# Minibinder substitutions against a CD80-like spider protein

The target was a CD80-like immunoglobulin C2-set domain-containing protein from Araneidae, the orb-weaver spiders. Its binding site consisted mainly of β-strands and adjoining loops, with one strand available for backbone pairing.

Target sequence: MTVFVPAQTMDVKFDTTPNKLNVSCEATGLFPRPKLKLYRLLLKERTPAIVKDASIAISNSRDTYNTSLYKTFEHDELSIPGTTGFECVVEIPGTNYQRRKRVAYYADVTNSEDHQASRNLNFILFVSTALCILHRNI

Starting minibinder, 71 residues: QVVEYRFVDGDGDDEDDAYILVASNATSSAARLRLARRAYRLVAELFAAERERRRRRRTRYRVVFVPAPPA

The predicted pose of the binder on its target:
């Protein structure tokens, strides 16, 4: 006989400063004691990577638990250019209960070189309306 | 102050929320919309590619702009 209370709320937030990206997760109103994990997702990676060394807090209020997770990334730890995804997962051990929330960070790198050659090839063709160069700029 | 752009992907019954932070100094509405669309497409691919179940889910993407980090 397994009795549990699922999360009342769950949220994931980003907070940015010029040098850092702060990721926080929280889940409230769970019973019994939950586990909270953060995964990092990268393009072309099939397996999410667990984020290590995150600060995790848990508190008991009345008959339920609240839990939060906090991790700060330095700017140079993130993929640039490109995207980085994060998935926050709360689960209750001994049950099959899971709840997930996802966020992503996309840094626009406005340099002259691109990282998505097929997409930016169309951009180059758009700028050159005379059809002088179809596939290549040199 | 910050305009939120929303995109929806998939046609399944289950619905997820996804937040996309776009770090850019773009200020015009047209430039921001182009960036929001590009960010949405890349992030949707990112989240779809990590899924092992290949089950379609309905995802609501919320795109929010923040200043670009310094070089």
């Amino acid at each position: 006989m397994t009795v549990f209370v699922p999360a009342q709320t769950m949220d994931v937030k980003f907070d940015t400063t010029p040098n850092k990206l702060n990721v926080s997760c929280e889940a409230t109103g769970l019973f019994p004691r939950p586990k909270l994990k953060l995964y990092r997702l990268l393009l072309k990676e099939r397996t999410p990577a667990i984020v290590k060394d995150a600060s995790i807090a848990i508190s008991n209020s009345r008959d339920t638990y609240n839990t939060s997770l906090y991790k700060t990334f330095e700017h140079d730890e993130l993929s640039i250019p490109g995207t980085t995804g994060f998935e926050c997962v709360v689960e209750i051990p001994g049950t099959n209960y899971q709840r997930r929330k996802r966020v992503a960070y996309y840094a626009d790198v406005t340099n002259s070189e691109d990282h998505q050659a097929s997409r930016n090839l169309n951009f180059i063709l758009f700028v050159s309306t005379a059809l002088c160069i179809l596939h290549r700029n040199i | 102050q910050v305009v939120e752009y929303r995109f929806v992907d998939g046609d399944g019954d289950d619905e997820d929320d996804a937040y996309i932070l776009v770090a850019s100094n773009a200020t015009s509405s047209a430039a921001r919309l182009r960036l929001a669309r590009r960010a949405y497409r890349l992030v949707a691919e990112l989240f779809a590619a990590e899924r092992e179940r290949r089950r379609r889910r309905r995802t609501r993407y919320r795109v929010v702009f923040v200043p670009a980090p310094p070089a």

The binder's second strand paired with the target strand running through R102, A104 and Y106, while its helix lay across target Y106 and the leucines L41, L42 and L43. All structures and binding effects described here were computed, with none measured. Each candidate was made from the incumbent, the best design up to that point, and substitutions always refer to the binder.

## Candidate 1: Y5F + D17E

Binder Y5, in the first strand, had no stable contact with the target, and D17, in the second, only grazed target K101 and R102. The pair was predicted to boost binding, and this candidate became the incumbent.

Neither F5 nor E17 held a lasting contact, and binder Y19 lost its backbone hydrogen bond to target R102. The contacts did not explain the gain.

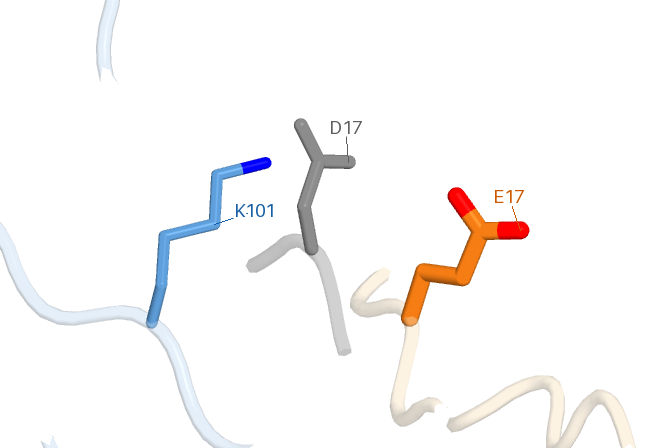
D17E near target K101, with the old side chain in gray, the new one in orange and the target residue in blue. Each close-up shows one of several predicted models, with close polar atoms joined by dashes; some don't hold up in repeat predictions, and the text doesn't count them.

## Candidate 2: A18V + Y19E

In the binder's pairing strand, A18 brushed target R102, while Y19 lay against target V103 and made a backbone hydrogen bond to A104. These substitutions were predicted to boost binding greatly, and both were carried forward.

V18 now packed against target R102. E19 kept the backbone bond but gave up the V103 contact, and binder F47 gained contact with target G85. Valine favors β-strands and can cover the nonpolar stem of an arginine, which may have helped, although its effect was not separated from that of E19.

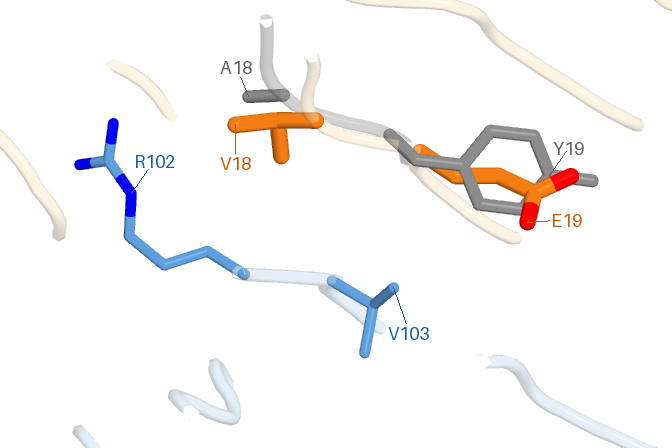
A18V + Y19E beside target R102 and V103.

## Candidate 3: A23D + S24H

Near the end of the pairing strand, binder A23 rested on target Y105 and made backbone hydrogen bonds to Y106 and D108. Binder S24 touched and hydrogen-bonded to target D108. Replacing both was predicted to diminish binding sharply, so the incumbent stayed.

D23 hydrogen-bonded to target Y105, and H24 reached target T110 and N111, hydrogen-bonding to the latter. However, both positions lost their hydrogen bonds to target D108, and binder P69 left target H75. The new polar contacts were apparently a poor exchange for the original anchoring.

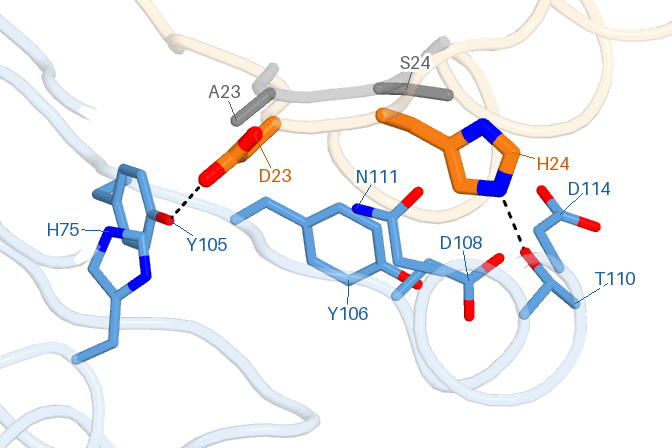
A23D + S24H among target Y105, Y106, D108, T110 and N111, with the old binder laid onto the new pose.

## Candidate 4: L35S + F47R

In the binder helix, L35 leaned on target D108, and F47 covered target L41, G85, R102 and A104. This candidate was predicted to diminish binding severely and was discarded.

No reliable bound arrangement emerged, so new contacts could not be assigned. Putting a positive charge on a largely nonpolar patch beside target R102 was a plausible cause, though the loss of L35 may also have mattered.

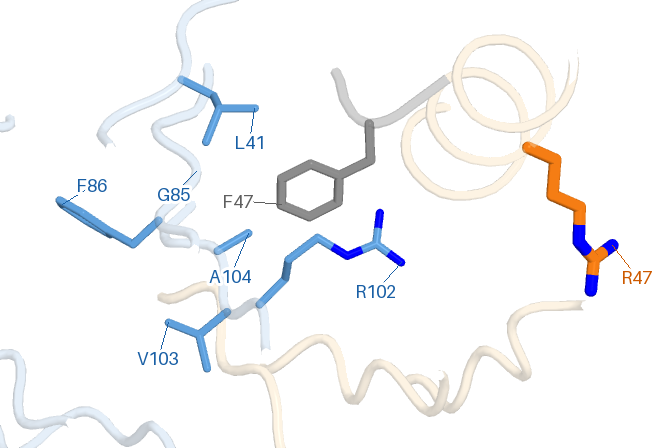
F47R near target L41, G85, R102 and A104, with the variant laid onto the earlier design's pose.

## Candidate 5: L46F + E50W

Binder L46 sat in the helix against target L41, L42 and L43. One turn along, E50 formed a salt bridge with target R100 while lying near the similarly charged E87. The aromatic replacements were predicted to diminish binding greatly and were not kept.

F46 still met the leucines, and W50 lay against target L41, R46, T47 and P48. The binder shifted, losing the packing of its R38, E45 and F47 against target Y106, L43 and G85, respectively. The larger rings probably displaced the helix, and the salt bridge was gone too.

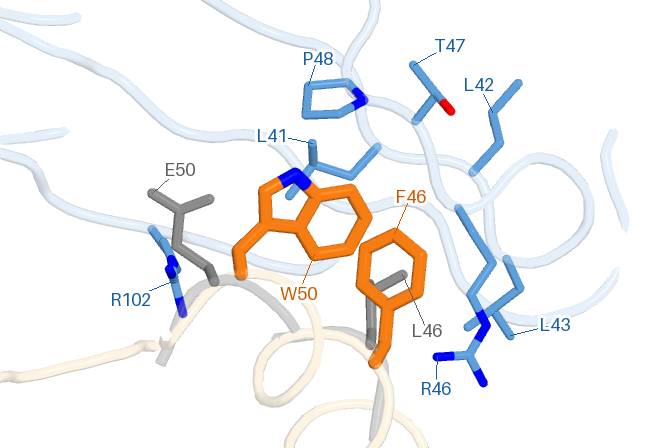
L46F + E50W with target L41, L42, L43, R46, T47 and P48, the old binder overlaid on the new pose.

## Candidate 6: L21M + E45R + L46W

Binder L21, in the pairing strand, touched target F14 and Y105 and paired with the backbone of A104 and Y106. In the helix, E45 met target L43, and L46 covered the target's leucine patch. Together, the substitutions were predicted to diminish binding steeply, leaving the incumbent in place.

M21 preserved the strand contacts, R45 had no lasting partner, and W46 extended to target T84 and G85. Binder F47 lost contact with target L41 and G85, suggesting that tryptophan gained its extra surface by crowding its neighbor.

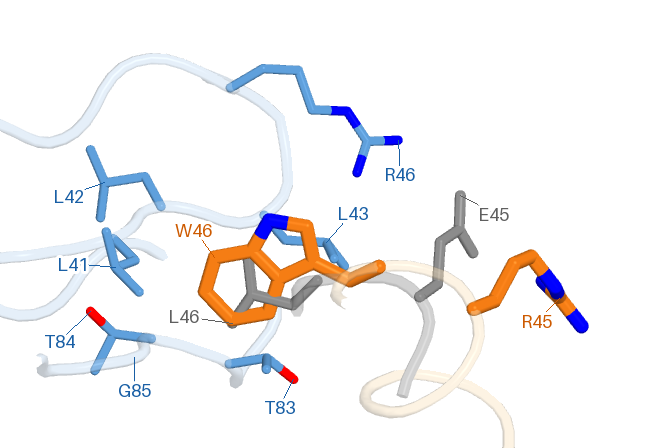
E45R + L46W facing target L41, L42, L43, T84 and G85.

## Candidate 7: D16N + A39F + P70D

Binder D16, in the pairing strand, formed a salt bridge with target R102. Helix residue A39 sat against target Y106, and P70, in the tail, against target P18. The combination was predicted to diminish binding heavily and was dropped.

The binder could not be placed with confidence. Phenylalanine may have been too large for the space over target Y106, but the candidate also removed a favorable charge and a packing proline, so the cause remained unresolved.

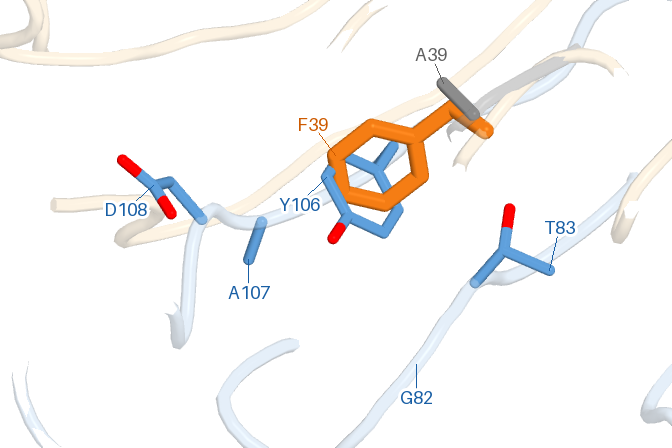
A39F near target T83, Y106 and D108, with the variant placed in the earlier design's pose.

## Candidate 8: I20F + A23P + E50V

In the pairing strand, I20 lightly touched target A104, while A23 met target Y105 and paired with Y106 and D108. Helix residue E50 formed its salt bridge to target R100. This set was predicted to diminish binding by a wide margin, and the incumbent remained.

There was no trustworthy pose to inspect. Proline lacks the amide hydrogen used in strand pairing, which made A23P a likely contributor, although the other substitutions could not be cleared.

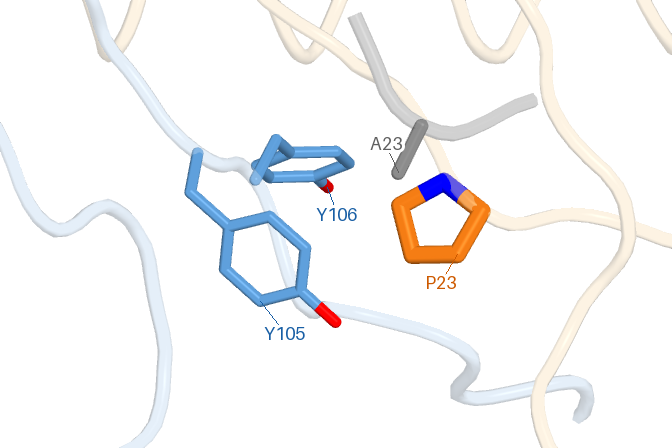
A23P next to target Y105 and Y106.

## Candidate 9: S24N + P69H

Binder S24 hydrogen-bonded to target D108 at the end of the pairing strand, and tail residue P69 rested on target H75. Changing them was predicted to diminish binding strongly, so neither substitution was retained.

N24 hydrogen-bonded to the backbone of target D108, but binder A23 lost its own backbone bond to that residue. H69 lay against target P18 instead of H75. The asparagine may have competed with the strand pairing, with the rearranged tail possibly adding to the cost.

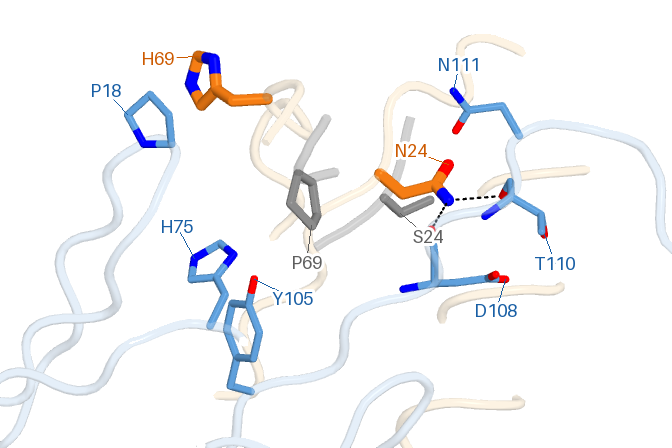
S24N + P69H with target P18, H75, Y105 and D108.

## Candidate 10: A23W + T59A

The methyl group of binder A23 lay on target Y105, while T59, in the third strand, only skimmed target R102. The candidate was set aside because it was predicted to diminish binding greatly.

W23 kept the backbone bonds to target Y106 and D108, but its ring met target T16 and H75 rather than Y105, and the binder moved. A59 made no persistent contact. The indole probably did not fit where alanine had sat.

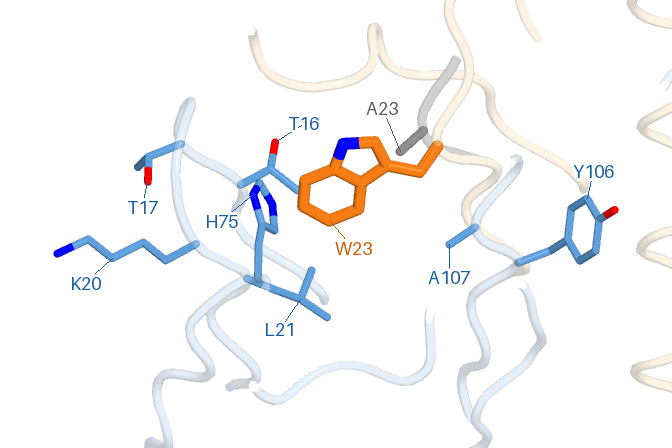
A23W amid target T16, L21, H75 and Y106.

## Candidate 11: V43A + R56G + A71Q

Binder helix residue V43 packed against target A104, whereas loop residues R56 and A71 had no regular partners on the target. The three substitutions were predicted to boost binding and passed into the new incumbent.

A43 only grazed target A104, and G56 and Q71 stayed clear of the interface. Elsewhere, binder I20 packed against target A104, F47 reached target V103, and E50 formed a salt bridge with target R102. A smaller residue at position 43 may have let the helix settle closer, though indirect effects of the loop substitutions were also possible.

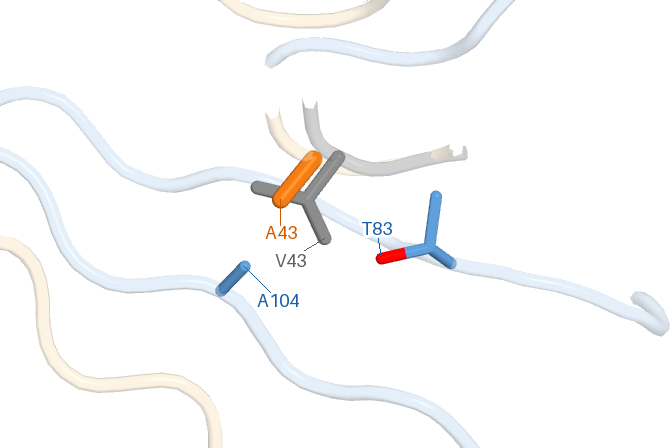
V43A near target T83 and A104.

## Candidate 12: V8D + E45R

Binder V8, in the first strand, had no sustained target contact, and helix residue E45 lay against target L43. Predicted binding was essentially unchanged, and the incumbent was kept.

D8 remained out of contact, while R45 just brushed target L43, so that packing appeared dispensable. This also hinted that L21M or L46W, rather than E45R, had caused the loss in candidate 6.

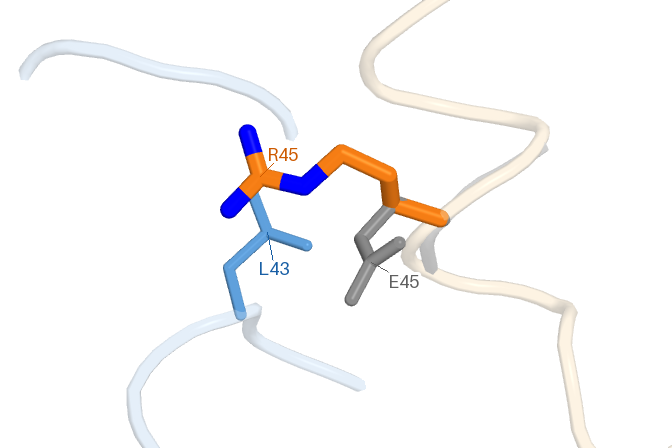
E45R beside target L43.

## Candidate 13: S24Y + Q71R

Binder S24 packed against and hydrogen-bonded to target D108, while the terminal Q71 had no stable partner. This pair was predicted to diminish binding sharply and was rejected.

Neither new residue engaged the target steadily, and the binder changed position. Since only position 24 had contacts to lose, the likelier explanation was that tyrosine could not reproduce serine's short-range hydrogen bond.

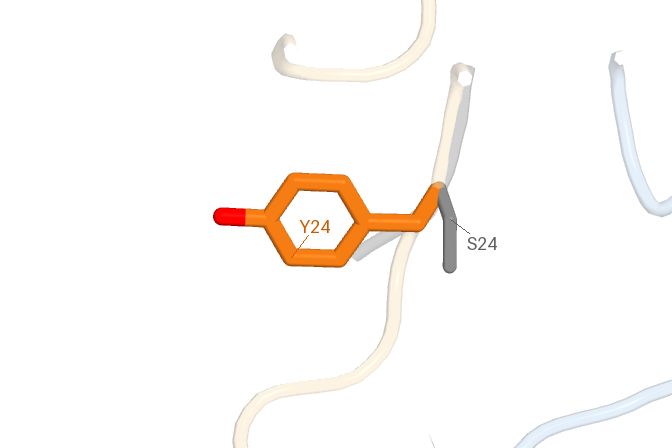
S24Y with the old binder laid onto the new pose and no target residue near enough to draw.

## Candidate 14: S24Y + A39V + Q71V

Binder S24 held target D108, helix residue A39 faced target Y106, and Q71 lay free at the end of the chain. The incumbent stood, as these substitutions were predicted to diminish binding severely.

No dependable complex was obtained. S24Y was already suspect from candidate 13, and a β-branched valine, less suited to helices than alanine, may have further disturbed the fit over target Y106.

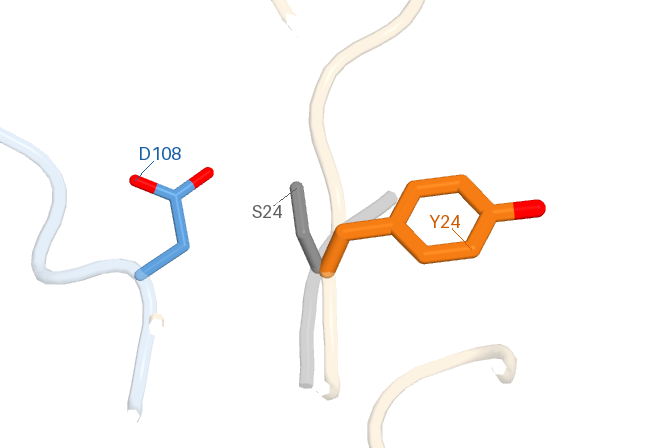
S24Y near target D108, with the variant superimposed on the earlier design's pose.

## Candidate 15: D16N + I20V + L42F

In the pairing strand, D16 formed salt bridges with target K101 and R102, and I20 rested on target A104. Helix residue L42 touched target L43, T83 and Y106. The substitutions were predicted to diminish binding greatly and were not adopted.

V20 and F42 kept the same partners, but N16 only grazed target R102, and binder E50 stopped packing against that arginine. Losing the aspartate's salt bridges was the most evident explanation, although poorer packing at positions 20 or 42 could have contributed.

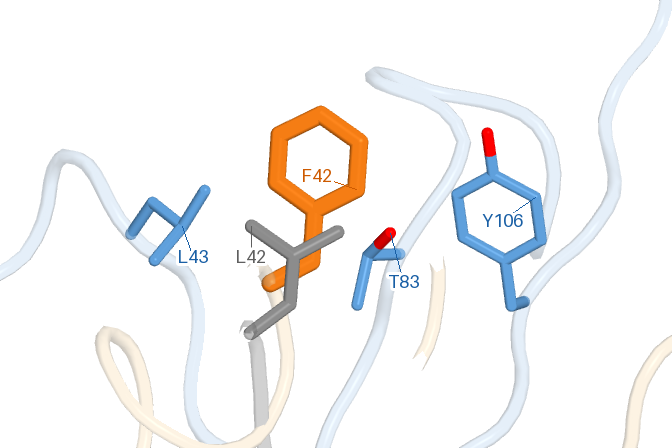
L42F against target L43, T83 and Y106.

## Candidate 16: V18M + A39W

Binder V18, in the pairing strand, lay against target R102, and helix residue A39 against target Y106. Enlarging both was predicted to diminish binding drastically, and the incumbent was unchanged.

The bound pose was too uncertain to interpret. The same had happened whenever A39 was enlarged, which suggested little room above target Y106, although position 39 was never changed alone.

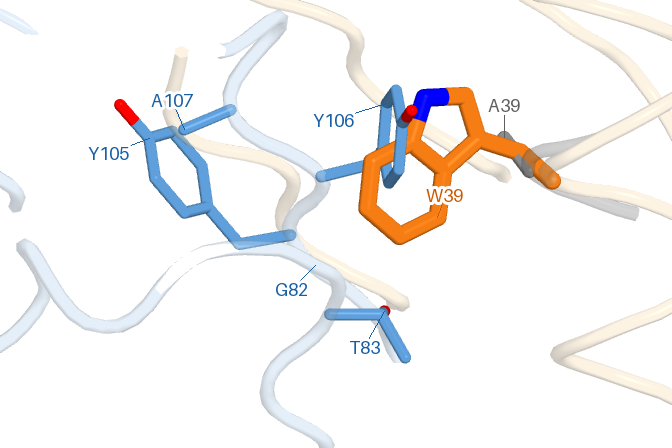
A39W near target T83, Y105 and Y106, with the variant laid onto the earlier design's pose.

## The final design and what the target favored

The best design was candidate 11, carrying Y5F + D17E + A18V + Y19E + V43A + R56G + A71Q. Together these were predicted to boost binding greatly over the start, and the interface was modelled with confidence.

Final sequence: QVVEFRFVDGDGDDEDEVEILVASNATSSAARLRLARRAYRLAAELFAAERERRRGRRTRYRVVFVPAPPQ

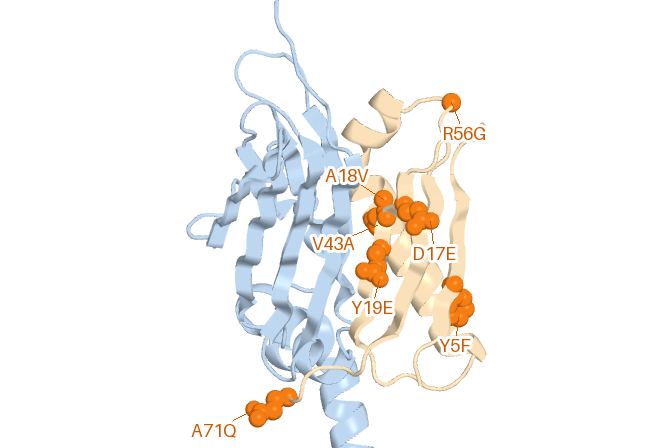
The whole final complex, with the target in pale blue, the binder in pale orange and side chains that differ from the start as orange spheres.

Because substitutions always came in groups, preferences at single positions were inferences. The predictions favored a binder strand whose positions 19, 21 and 23 paired with the backbone of target A104, Y106 and D108. Along that strand, they favored an acidic residue at 16 for target K101 and R102, valine at 18 against target R102, and leucine at 21 against target F14 and Y105. Alanine at 23 and serine at 24 suited the end beside target D108.

In the binder helix, the predictions favored alanine at 39 and 43, leucine at 42 and 46 against the target's leucine patch, phenylalanine at 47, and glutamate at 50 near target R102. Tail prolines 69 and 70 covered target H75 and P18, while binder positions 8 and 45 appeared tolerant. The changes to avoid were larger side chains at 23, 24, 39 or 46, proline in the pairing strand, a positive charge at 47, and loss of the acids at 16 or 50. Extra contacts from bulky residues did not improve predicted binding when they displaced the existing pairing or packing.